# Editing a nanobody against a HicA-like toxin

The target is the HicA-like toxin of a HicAB toxin-antitoxin system from Pseudonocardia; the sequence shown may be one domain of it. The binder is a nanobody, a single antibody domain that meets its target mainly through three loops, CDR1, CDR2 and CDR3. Every structure and every outcome here is computed, not measured in a laboratory, so whether any of these designs really binds is unknown.

Target sequence: MSKPRDIVKRISREAKRQNLDFALHREGANHTIYTLDGLKIPIPRHRDVNEMTTEGIYRECEQKLGKGWWRR

Starting binder sequence: QVQLQESGGGLVAAGGSLRLSCAASGNVSSIYLTGWYRQAPGKERELVASITTSGDTNYADSVKGRFTISRDNAKNTVYLAMASLKPEDTAVYYCAAYAIYRDPDDGGIAGVDLYWGQGTQVTVSS

Predicted structure:
């Protein structure tokens, strides 16, 4: 289980390292939507995020951050 | 909505093999990642393996080299081939699917959901 803020922090850290913009786009009812170099990334608002959901979010970021980026 | 149905569980002797199936129905085009969890008595549910729609895989260290996850896109079915089974692999195995839904106005991702099957029992006798 991962917390939403830890997922956001990990994406933010890698985006900064690669000089890509990562910013809050909007708050939704069940998700906070961020943009990563123009790509919308929904992050669940739950306190604990399931491992497969976390993996899915990280894999959505691969088109901007690179294949397997969260494993490095 | 996505529905998942597991099959293929059963009793097998140590060293044996089984193949689990997870058939998806409903809005299957929304599925991005499918995987298997397992839960042994008295333990927390753990991720075993996952596969993307493009075929990229991930495995827990405890099953690496013995289990293979695969998919048949035409049948919307994901398989877990389990070989060299050990008594410690005894668990209820759950299929799970990570799905993405999109905003109809701009096609952007509006949210994500995780769907679960009801589970299938695998028992490995010593």
């Amino acid at each position: 289980m991962s917390k939403p803020r830890d997922i956001v922090k990990r994406i933010s850290r890698e985006a900064k390292r690669q000089n890509l913009d990562f910013a809050l786009h909007r708050e939704g009812a069940n998700h906070t939507i961020y943009t990563l170099d123009g790509l919308k990334i929904p992050i669940p608002r739950h306190r604990d995020v399931n491992e497969m959901t976390t993996e899915g979010i990280y894999r959505e970021c691969e088109q901007k951050l690179g294949k397997g980026w969260w494993r490095r | 909505q996505v529905q998942l149905q597991e099959s293929g569980g059963g009793l097998v002797a140590a060293g044996g093999s089984l193949r689990l199936s997870c058939a998806a129905s409903g809005n299957v085009s929304s599925i991005y990642l499918t995987g298997w969890y397992r839960q042994a008595p008295g333990k927390e549910r753990e991720l075993v393996a996952s596969i993307t729609t493009s075929g990229d895989t991930n495995y827990a260290d405890s099953v690496k080299g013995r289990f293979t996850i695969s998919r048949d896109n035409a049948k919307n079915t994901v398989y877990l081939a389990m070989a060299s089974l050990k008594p410690e692999d005894t668990a209820v195995y759950y299929c799970a699917a990570y799905a993405i839904y999109r905003d109809p106005d701009d096609g952007g991702i509006a949210g994500v959901d995780l769907y679960w099957g009801q589970g299938t029992q695998v028992t490995v006798s010593s």

Residue numbers simply count along each chain and follow no antibody numbering scheme.

In the starting model, the binder sits across a helical stretch of the target and reaches over to a neighboring strand region. On the helical side, the binder's Leu33, Leu47, Ala96 and Leu114 gather around the target's Met52. Around them lies a charged and polar rim: binder Ser50 hydrogen-bonds to target Glu55, binder Asn58 to target Arg71, and binder Asp56 forms a salt bridge with target Lys67. Binder Tyr32 and Tyr98 lie against target Glu60. On the strand side, CDR3 residues Tyr101, Ile109 and Val112 cover target His31, Pro42 and Pro44.

Each round makes its edits on the current lead, meaning the best design so far, and is compared with it. Edits are carried forward only when the prediction favors them.

Round 1. The edits are S50N in CDR2 and A110L in CDR3. Entry for S50N with A110L, binder against the target: a large predicted regression from the current lead. Ser50 hydrogen-bonds to target Glu55, while Ala110 only brushes His31 and Ile33. The model finds no dependable placement for the edited pair, so their new contacts are unknown. Both replacements are larger than the originals, and crowding may be the problem. The starting design remains the lead.

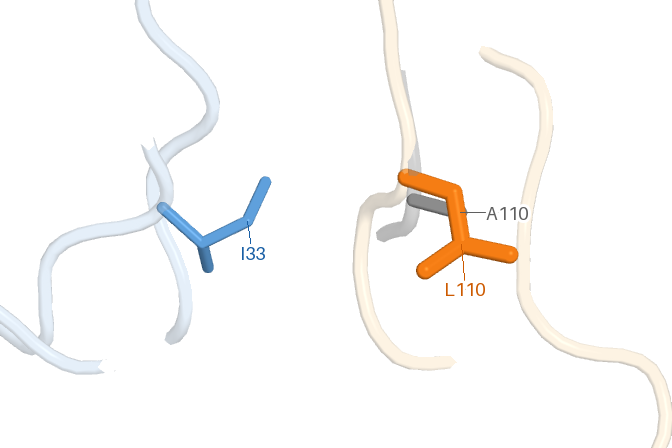
A110L laid onto the earlier design's pose, near target Ile33, with the old side chain gray, the new one orange and the target's residues blue. Dashes in these pictures mark polar contacts in a single prediction; the text follows the consensus of the predictions, so the two can differ.

Round 2. The edits are V28I in CDR1 and N58D in CDR2. From what the model says, V28I with N58D likely diminishes binding, and by a wide margin. Val28 has no steady contact with the target, but Asn58 hydrogen-bonds to Arg71. Aspartate could in principle pair with that arginine, yet the variant's pose is uncertain. One possible reason is that the new negative charge also comes near target Glu55. The lead is unchanged.

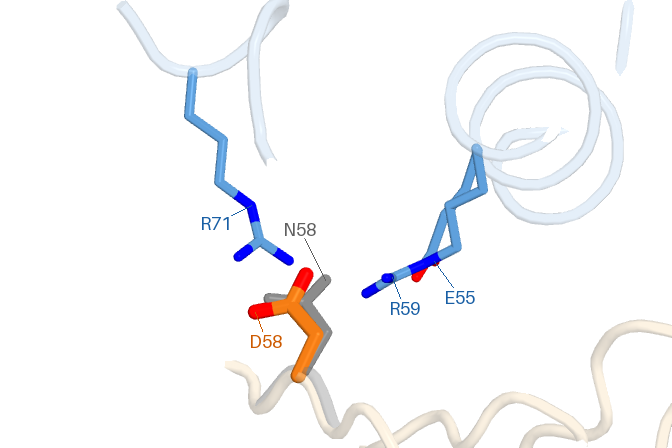
N58D laid onto the earlier design's pose, with target Glu55, Arg59 and Arg71.

Round 3. The edits are G35S in CDR1 and T52N in CDR2. The comment attached to G35S with T52N: it seems to hurt binding badly, as predicted. Gly35 lightly touches target Met52, and Thr52 rests against Arg59. The model does not place either new side chain reliably, so the contacts cannot say which edit matters more. Serine does add a polar group beside greasy Met52, which may be unwelcome. Neither edit is kept.

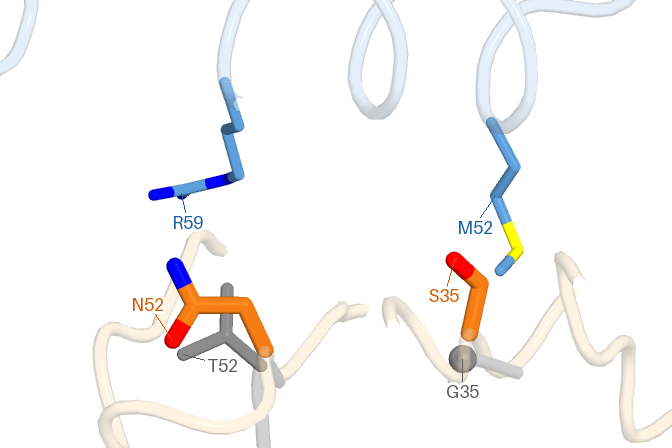
T52N and G35S laid onto the earlier design's pose, with target Met52 and Arg59.

Round 4. The edits are L33K in CDR1 and A96W in CDR3. Under L33K with A96W, the interface with the target is predicted to become much weaker. Leu33 packs against target Met52 and Glu55, and Ala96 also lies on Met52. After the edits, the model offers no trustworthy arrangement. Lysine could attract Glu55, but it puts a charge beside Met52, and tryptophan is far bulkier than alanine; either change may disturb this greasy patch. The lead stays as it was.

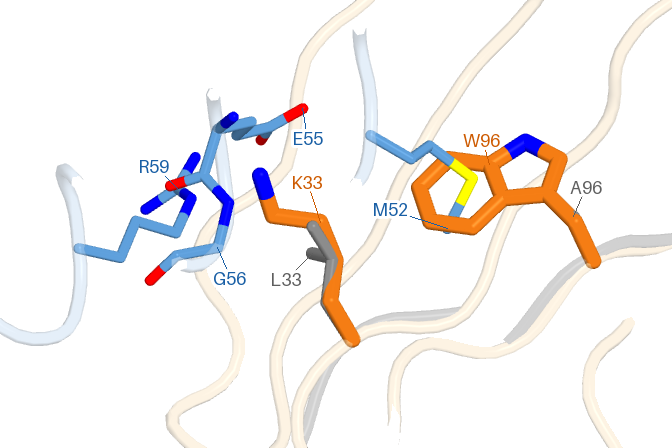
L33K and A96W laid onto the earlier design's pose, with target Met52, Glu55, Gly56 and Arg59.

Round 5. The edits are Y32D in CDR1 and N58R in CDR2. If Y32D with N58R is tested, it should come out behind the current lead, according to the prediction. Tyr32 packs on target Arg59 and Glu60, and Asn58 again supplies the hydrogen bond to Arg71. The new contacts are not resolved with confidence. Charge offers a plausible reason: aspartate arrives near Glu60, and arginine near Arg71, so each edit risks setting like against like. Both are dropped.

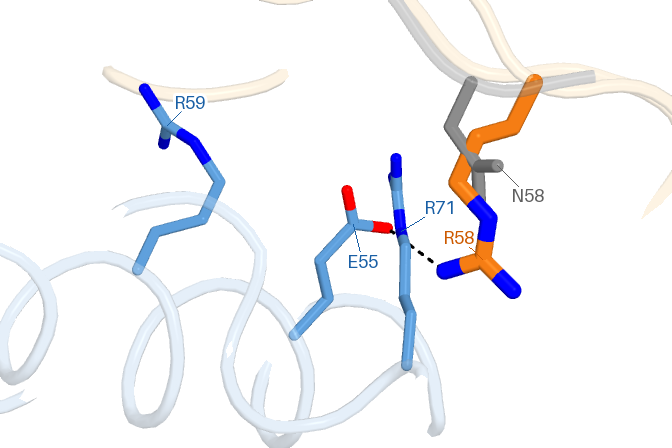
N58R in CDR2, with target Glu55, Arg59 and Arg71.

Round 6. The edits are T52S in CDR2 and Y98F in CDR3. Model output for T52S with Y98F: improved predicted binding to the target. Ser52 still packs on Arg59, as Thr52 does. Phe98 keeps its contact with target Thr53 and Gly56 but gives up the tyrosine's packing and hydrogen bond at Glu60. Meanwhile, binder Asp56 gains a salt bridge with Arg59, which may help repay that loss. The two edits are not separated, so neither earns the credit alone. Both are carried forward into the new lead.

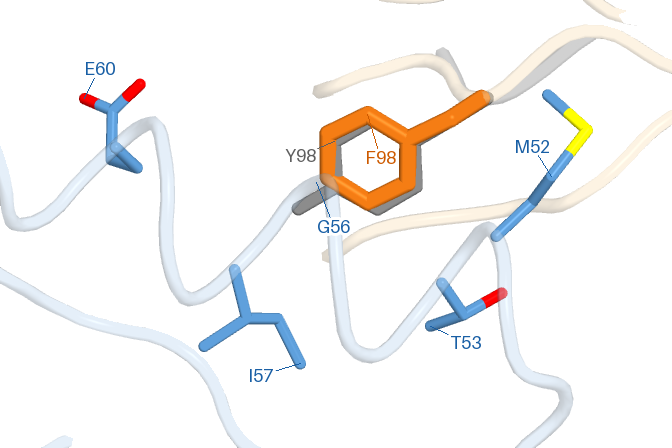
Y98F in CDR3, with target Met52, Thr53, Gly56, Ile57 and Glu60.

Round 7. The edits are G111S and L114N, both in CDR3. Entry for G111S with L114N, binder against the target: a large predicted regression from the current lead. Residue 111 grazes His31 and Pro42 before and after. Leu114 packs on target Asn50 and Met52, whereas Asn114 hydrogen-bonds to Asn50 and Thr53. Binder Arg102 even gains a salt bridge with Glu60, but Leu47 loses its packing on Met52. Trading a greasy side chain for a polar one beside Met52 may cost more than the new polar contacts return. The lead from round 6 stands.

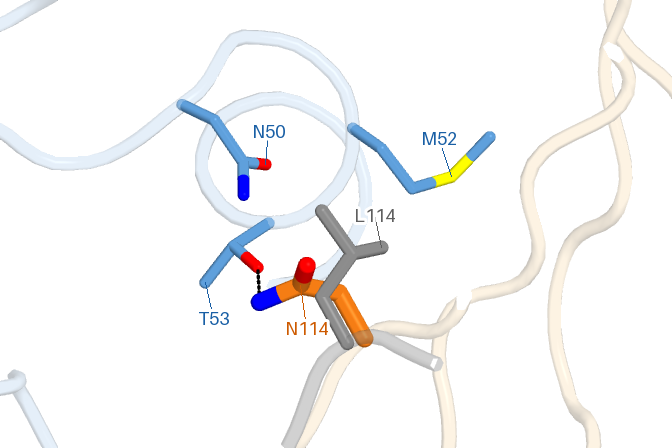
L114N in CDR3, with target Asn50, Met52 and Thr53.

Round 8. The edits are A110K and G111S, again in CDR3. From what the model says, A110K with G111S likely diminishes binding severely. In the current lead, both positions only skim the target: Ala110 at His31 and Ile33, Gly111 at His31 and Pro42. The edited loop has no reliable placement. Lysine, like the leucine of round 1, is much longer than alanine, so limited room at position 110 is a reasonable guess. The lead is kept.

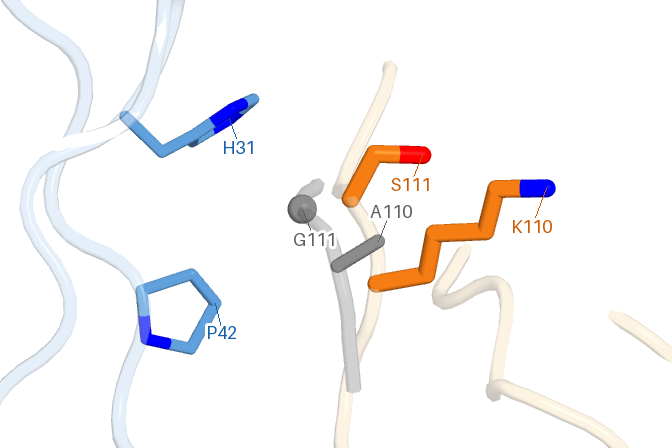
A110K and G111S in CDR3, with target His31 and Pro42.

Round 9. The edits are S52G in CDR2 and G111M in CDR3. The comment attached to S52G with G111M: it seems to hurt binding heavily in the prediction. Ser52 packs on target Arg59, and glycine has no side chain with which to do the same. Gly111 sits lightly by His31 and Pro42, where methionine is a much larger guest. The model is unsure of the resulting contacts, so either the lost side chain or the added bulk could be responsible. Neither edit goes forward.

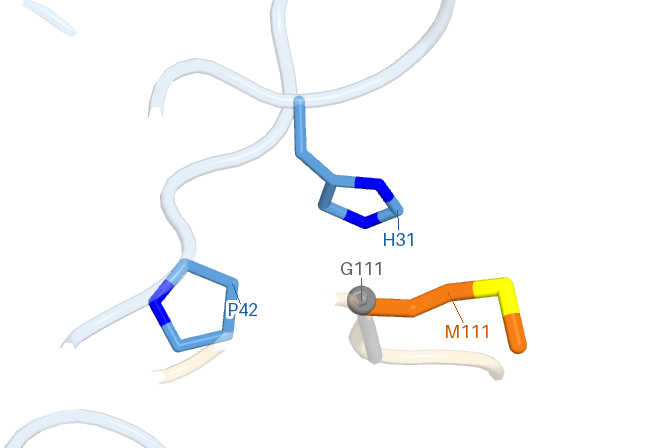
G111M laid onto the earlier design's pose, with target His31 and Pro42.

Round 10. The edits are S50I in CDR2 and V112L in CDR3. Under S50I with V112L, the interface with the target is predicted to become far weaker. Ser50 hydrogen-bonds to Glu55, something an isoleucine side chain cannot do. Val112 packs on target Pro42 and Pro44, and its backbone hydrogen-bonds to His31. No settled pose shows what survives of these contacts. The missing polar group at position 50 is one likely contributor, but the effect of V112L is not isolated. The lead does not change.

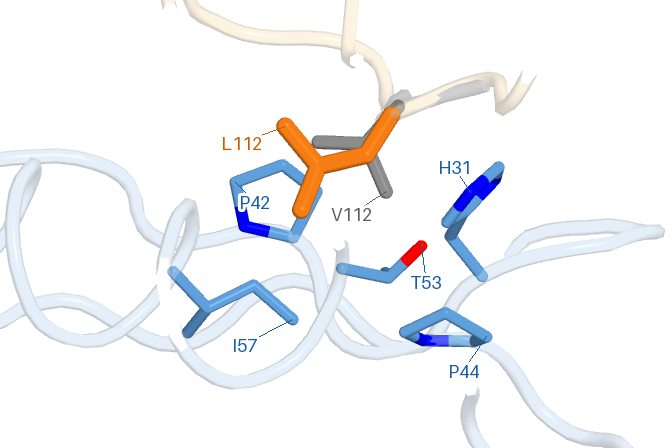
V112L laid onto the earlier design's pose, with target His31, Pro42, Pro44, Thr53 and Ile57.

Round 11. The edits are Y32K in CDR1 and G111S in CDR3. If Y32K with G111S is tested, it should come out well ahead of the current lead, according to the prediction. Tyr32 has no steady contact in this lead; Lys32 now brushes target Glu60, an oppositely charged neighbor. Ser111 packs on His31, where glycine only grazes. Elsewhere, Arg102 packs on target Lys40 and its side chain hydrogen-bonds to that residue's backbone, while Tyr101 leaves His31. Favorable charge near Glu60 may contribute, though the edits come as a pair. Both enter the new lead.

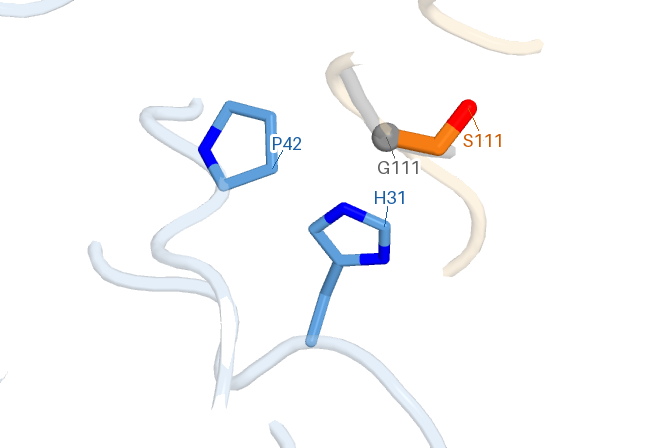
G111S in CDR3, with target His31 and Pro42.

Round 12. The edits are G108L and S111E in CDR3. Model output for G108L with S111E: impaired predicted binding to the target. Gly108 lightly touches His25, Arg26 and Ile33; Leu108 packs more firmly on His25 and Arg26. Glu111 still packs on His31, but binder Asp106 loses its salt bridge with Arg26. More contact does not bring a better prediction here, perhaps because leucine offers Arg26 no charge or polar partner. The round 11 design remains the lead.

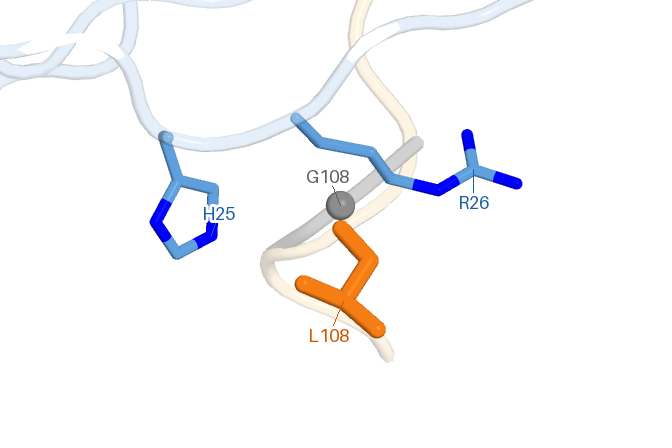
G108L in CDR3, with target His25 and Arg26.

Round 13. The edits are F98V and D106G in CDR3. Entry for F98V with D106G, binder against the target: no predicted change from the current lead. Phe98 packs on Thr53, Gly56 and Ile57, while the smaller Val98 packs on Met52 and Thr53. Gly106 cannot keep the salt bridge that Asp106 makes with Arg26, and Ser50 loses its hydrogen bond to Glu55. In return, Lys32 forms a salt bridge with Glu60 and Arg102 packs there too. Gains and losses may roughly cancel. A level result is not carried forward.

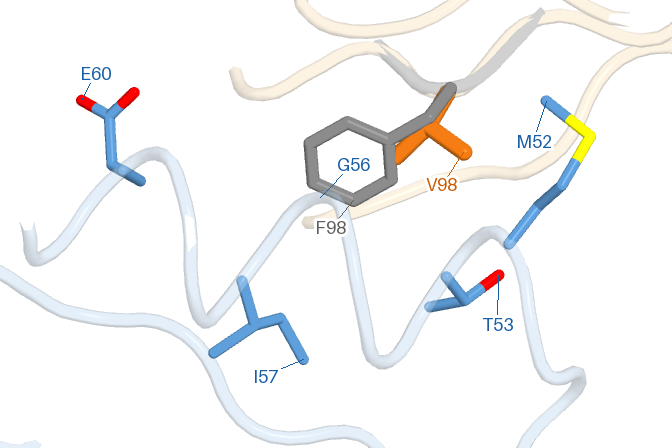
F98V in CDR3, with target Met52, Thr53, Gly56, Ile57 and Glu60.

Round 14. The edits are S52M in CDR2 and R102F in CDR3. From what the model says, S52M with R102F likely diminishes binding by a large amount. Met52 of the binder still packs on target Arg59, as serine does. Arg102, however, packs on Leu39 and Lys40, hydrogen-bonds to the backbone of Lys40 and pairs with Glu60; Phe102 keeps only the packing on Lys40. Binder Asp56 also loses its salt bridge with Arg59. An uncharged phenylalanine cannot replace arginine's pairing with Glu60, which probably matters. The lead holds.

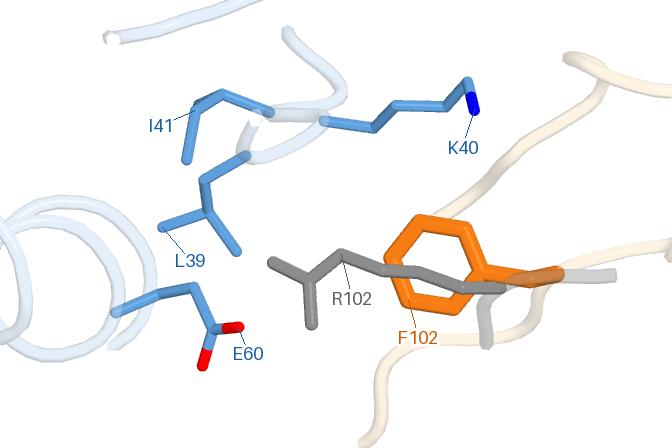
R102F in CDR3, with target Leu39, Lys40, Ile41 and Glu60.

Round 15. The edits are S111D and L114I in CDR3. The comment attached to S111D with L114I: it seems to hurt binding strongly, again as a prediction. Asp111 merely grazes His31, where Ser111 packs. Ile114 has only light contact with Asn50, Met52 and Thr53, in place of leucine's packing on the first two. Arg102 also comes away from Lys40. Isoleucine is as greasy as leucine but differently shaped, so fit at position 114 may count as well as greasiness. Neither edit is retained.

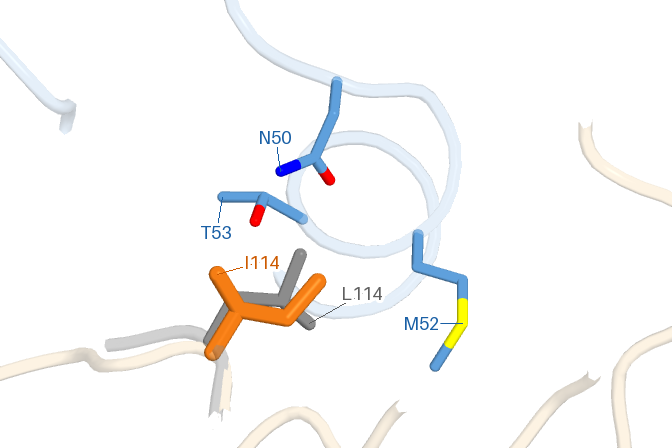
L114I in CDR3, with target Asn50, Met52 and Thr53.

Round 16. The edits are L33M in CDR1 and A97Y in CDR3. Under L33M with A97Y, the interface with the target is predicted to become much weaker. Leu33 packs on Met52 and Glu55; Met33 shifts to Glu55 and Arg59. Residue 97 only skims Met52 either way. Ser50 loses its hydrogen bond to Glu55, and Phe98 its packing on Ile57. Losing greasy contact at Met52 may contribute, but these changes do not fully explain so large a drop. The lead is unchanged.

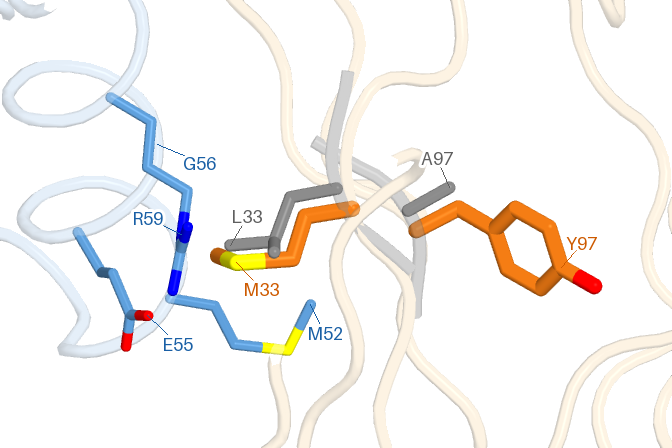
L33M and A97Y, with target Met52, Glu55, Gly56 and Arg59.

The best design overall is therefore the one from round 11. It differs from the start by Y32K, T52S, Y98F and G111S, and is predicted to bind far better than the starting design.

Final binder sequence: QVQLQESGGGLVAAGGSLRLSCAASGNVSSIKLTGWYRQAPGKERELVASISTSGDTNYADSVKGRFTISRDNAKNTVYLAMASLKPEDTAVYYCAAFAIYRDPDDGGIASVDLYWGQGTQVTVSS

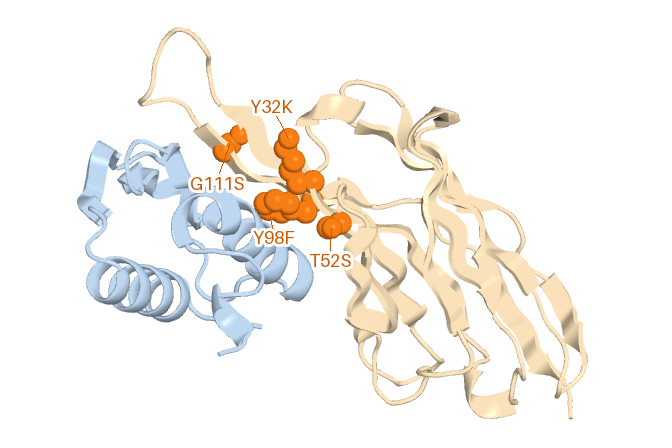
The whole final complex, with the target pale blue, the binder pale orange and the side chains that differ from the start shown as orange spheres.

What this target wants from a binder, as far as the predictions favor anything, is a greasy center with matched charges around it. Binder positions 33, 47, 96 and 114 surround target Met52. Leucine is favored at 33 and 114, and small alanine at 96, although every replacement was tried alongside another edit. Phenylalanine works at 98, but valine came out level in its pair, so that site looks less strict.

Around the center, charge and size need care. Arginine at 102 suits Glu60 and the backbone of Lys40, and lysine at 32 suits the Glu60 side better than aspartate appears to. Asp56 can pair with Arg59 and Lys67. Neutral asparagine at 58 is the safer choice among mixed charges, since both charged replacements sit in losing pairs. Small serine is favored at 50 and 52, but the hydrogen bond from Ser50 to Glu55 is not clearly essential, because round 13 loses it without a predicted penalty. The same holds for the salt bridge from Asp106 to Arg26.

On the strand side, valine at 112 covers Pro42 and Pro44, and serine at 111 can pack on His31. Serine there also appears in two losing pairs, so its benefit depends on its company. The predictions advise against long side chains at 110, polar ones at 114, and extra contact for its own sake.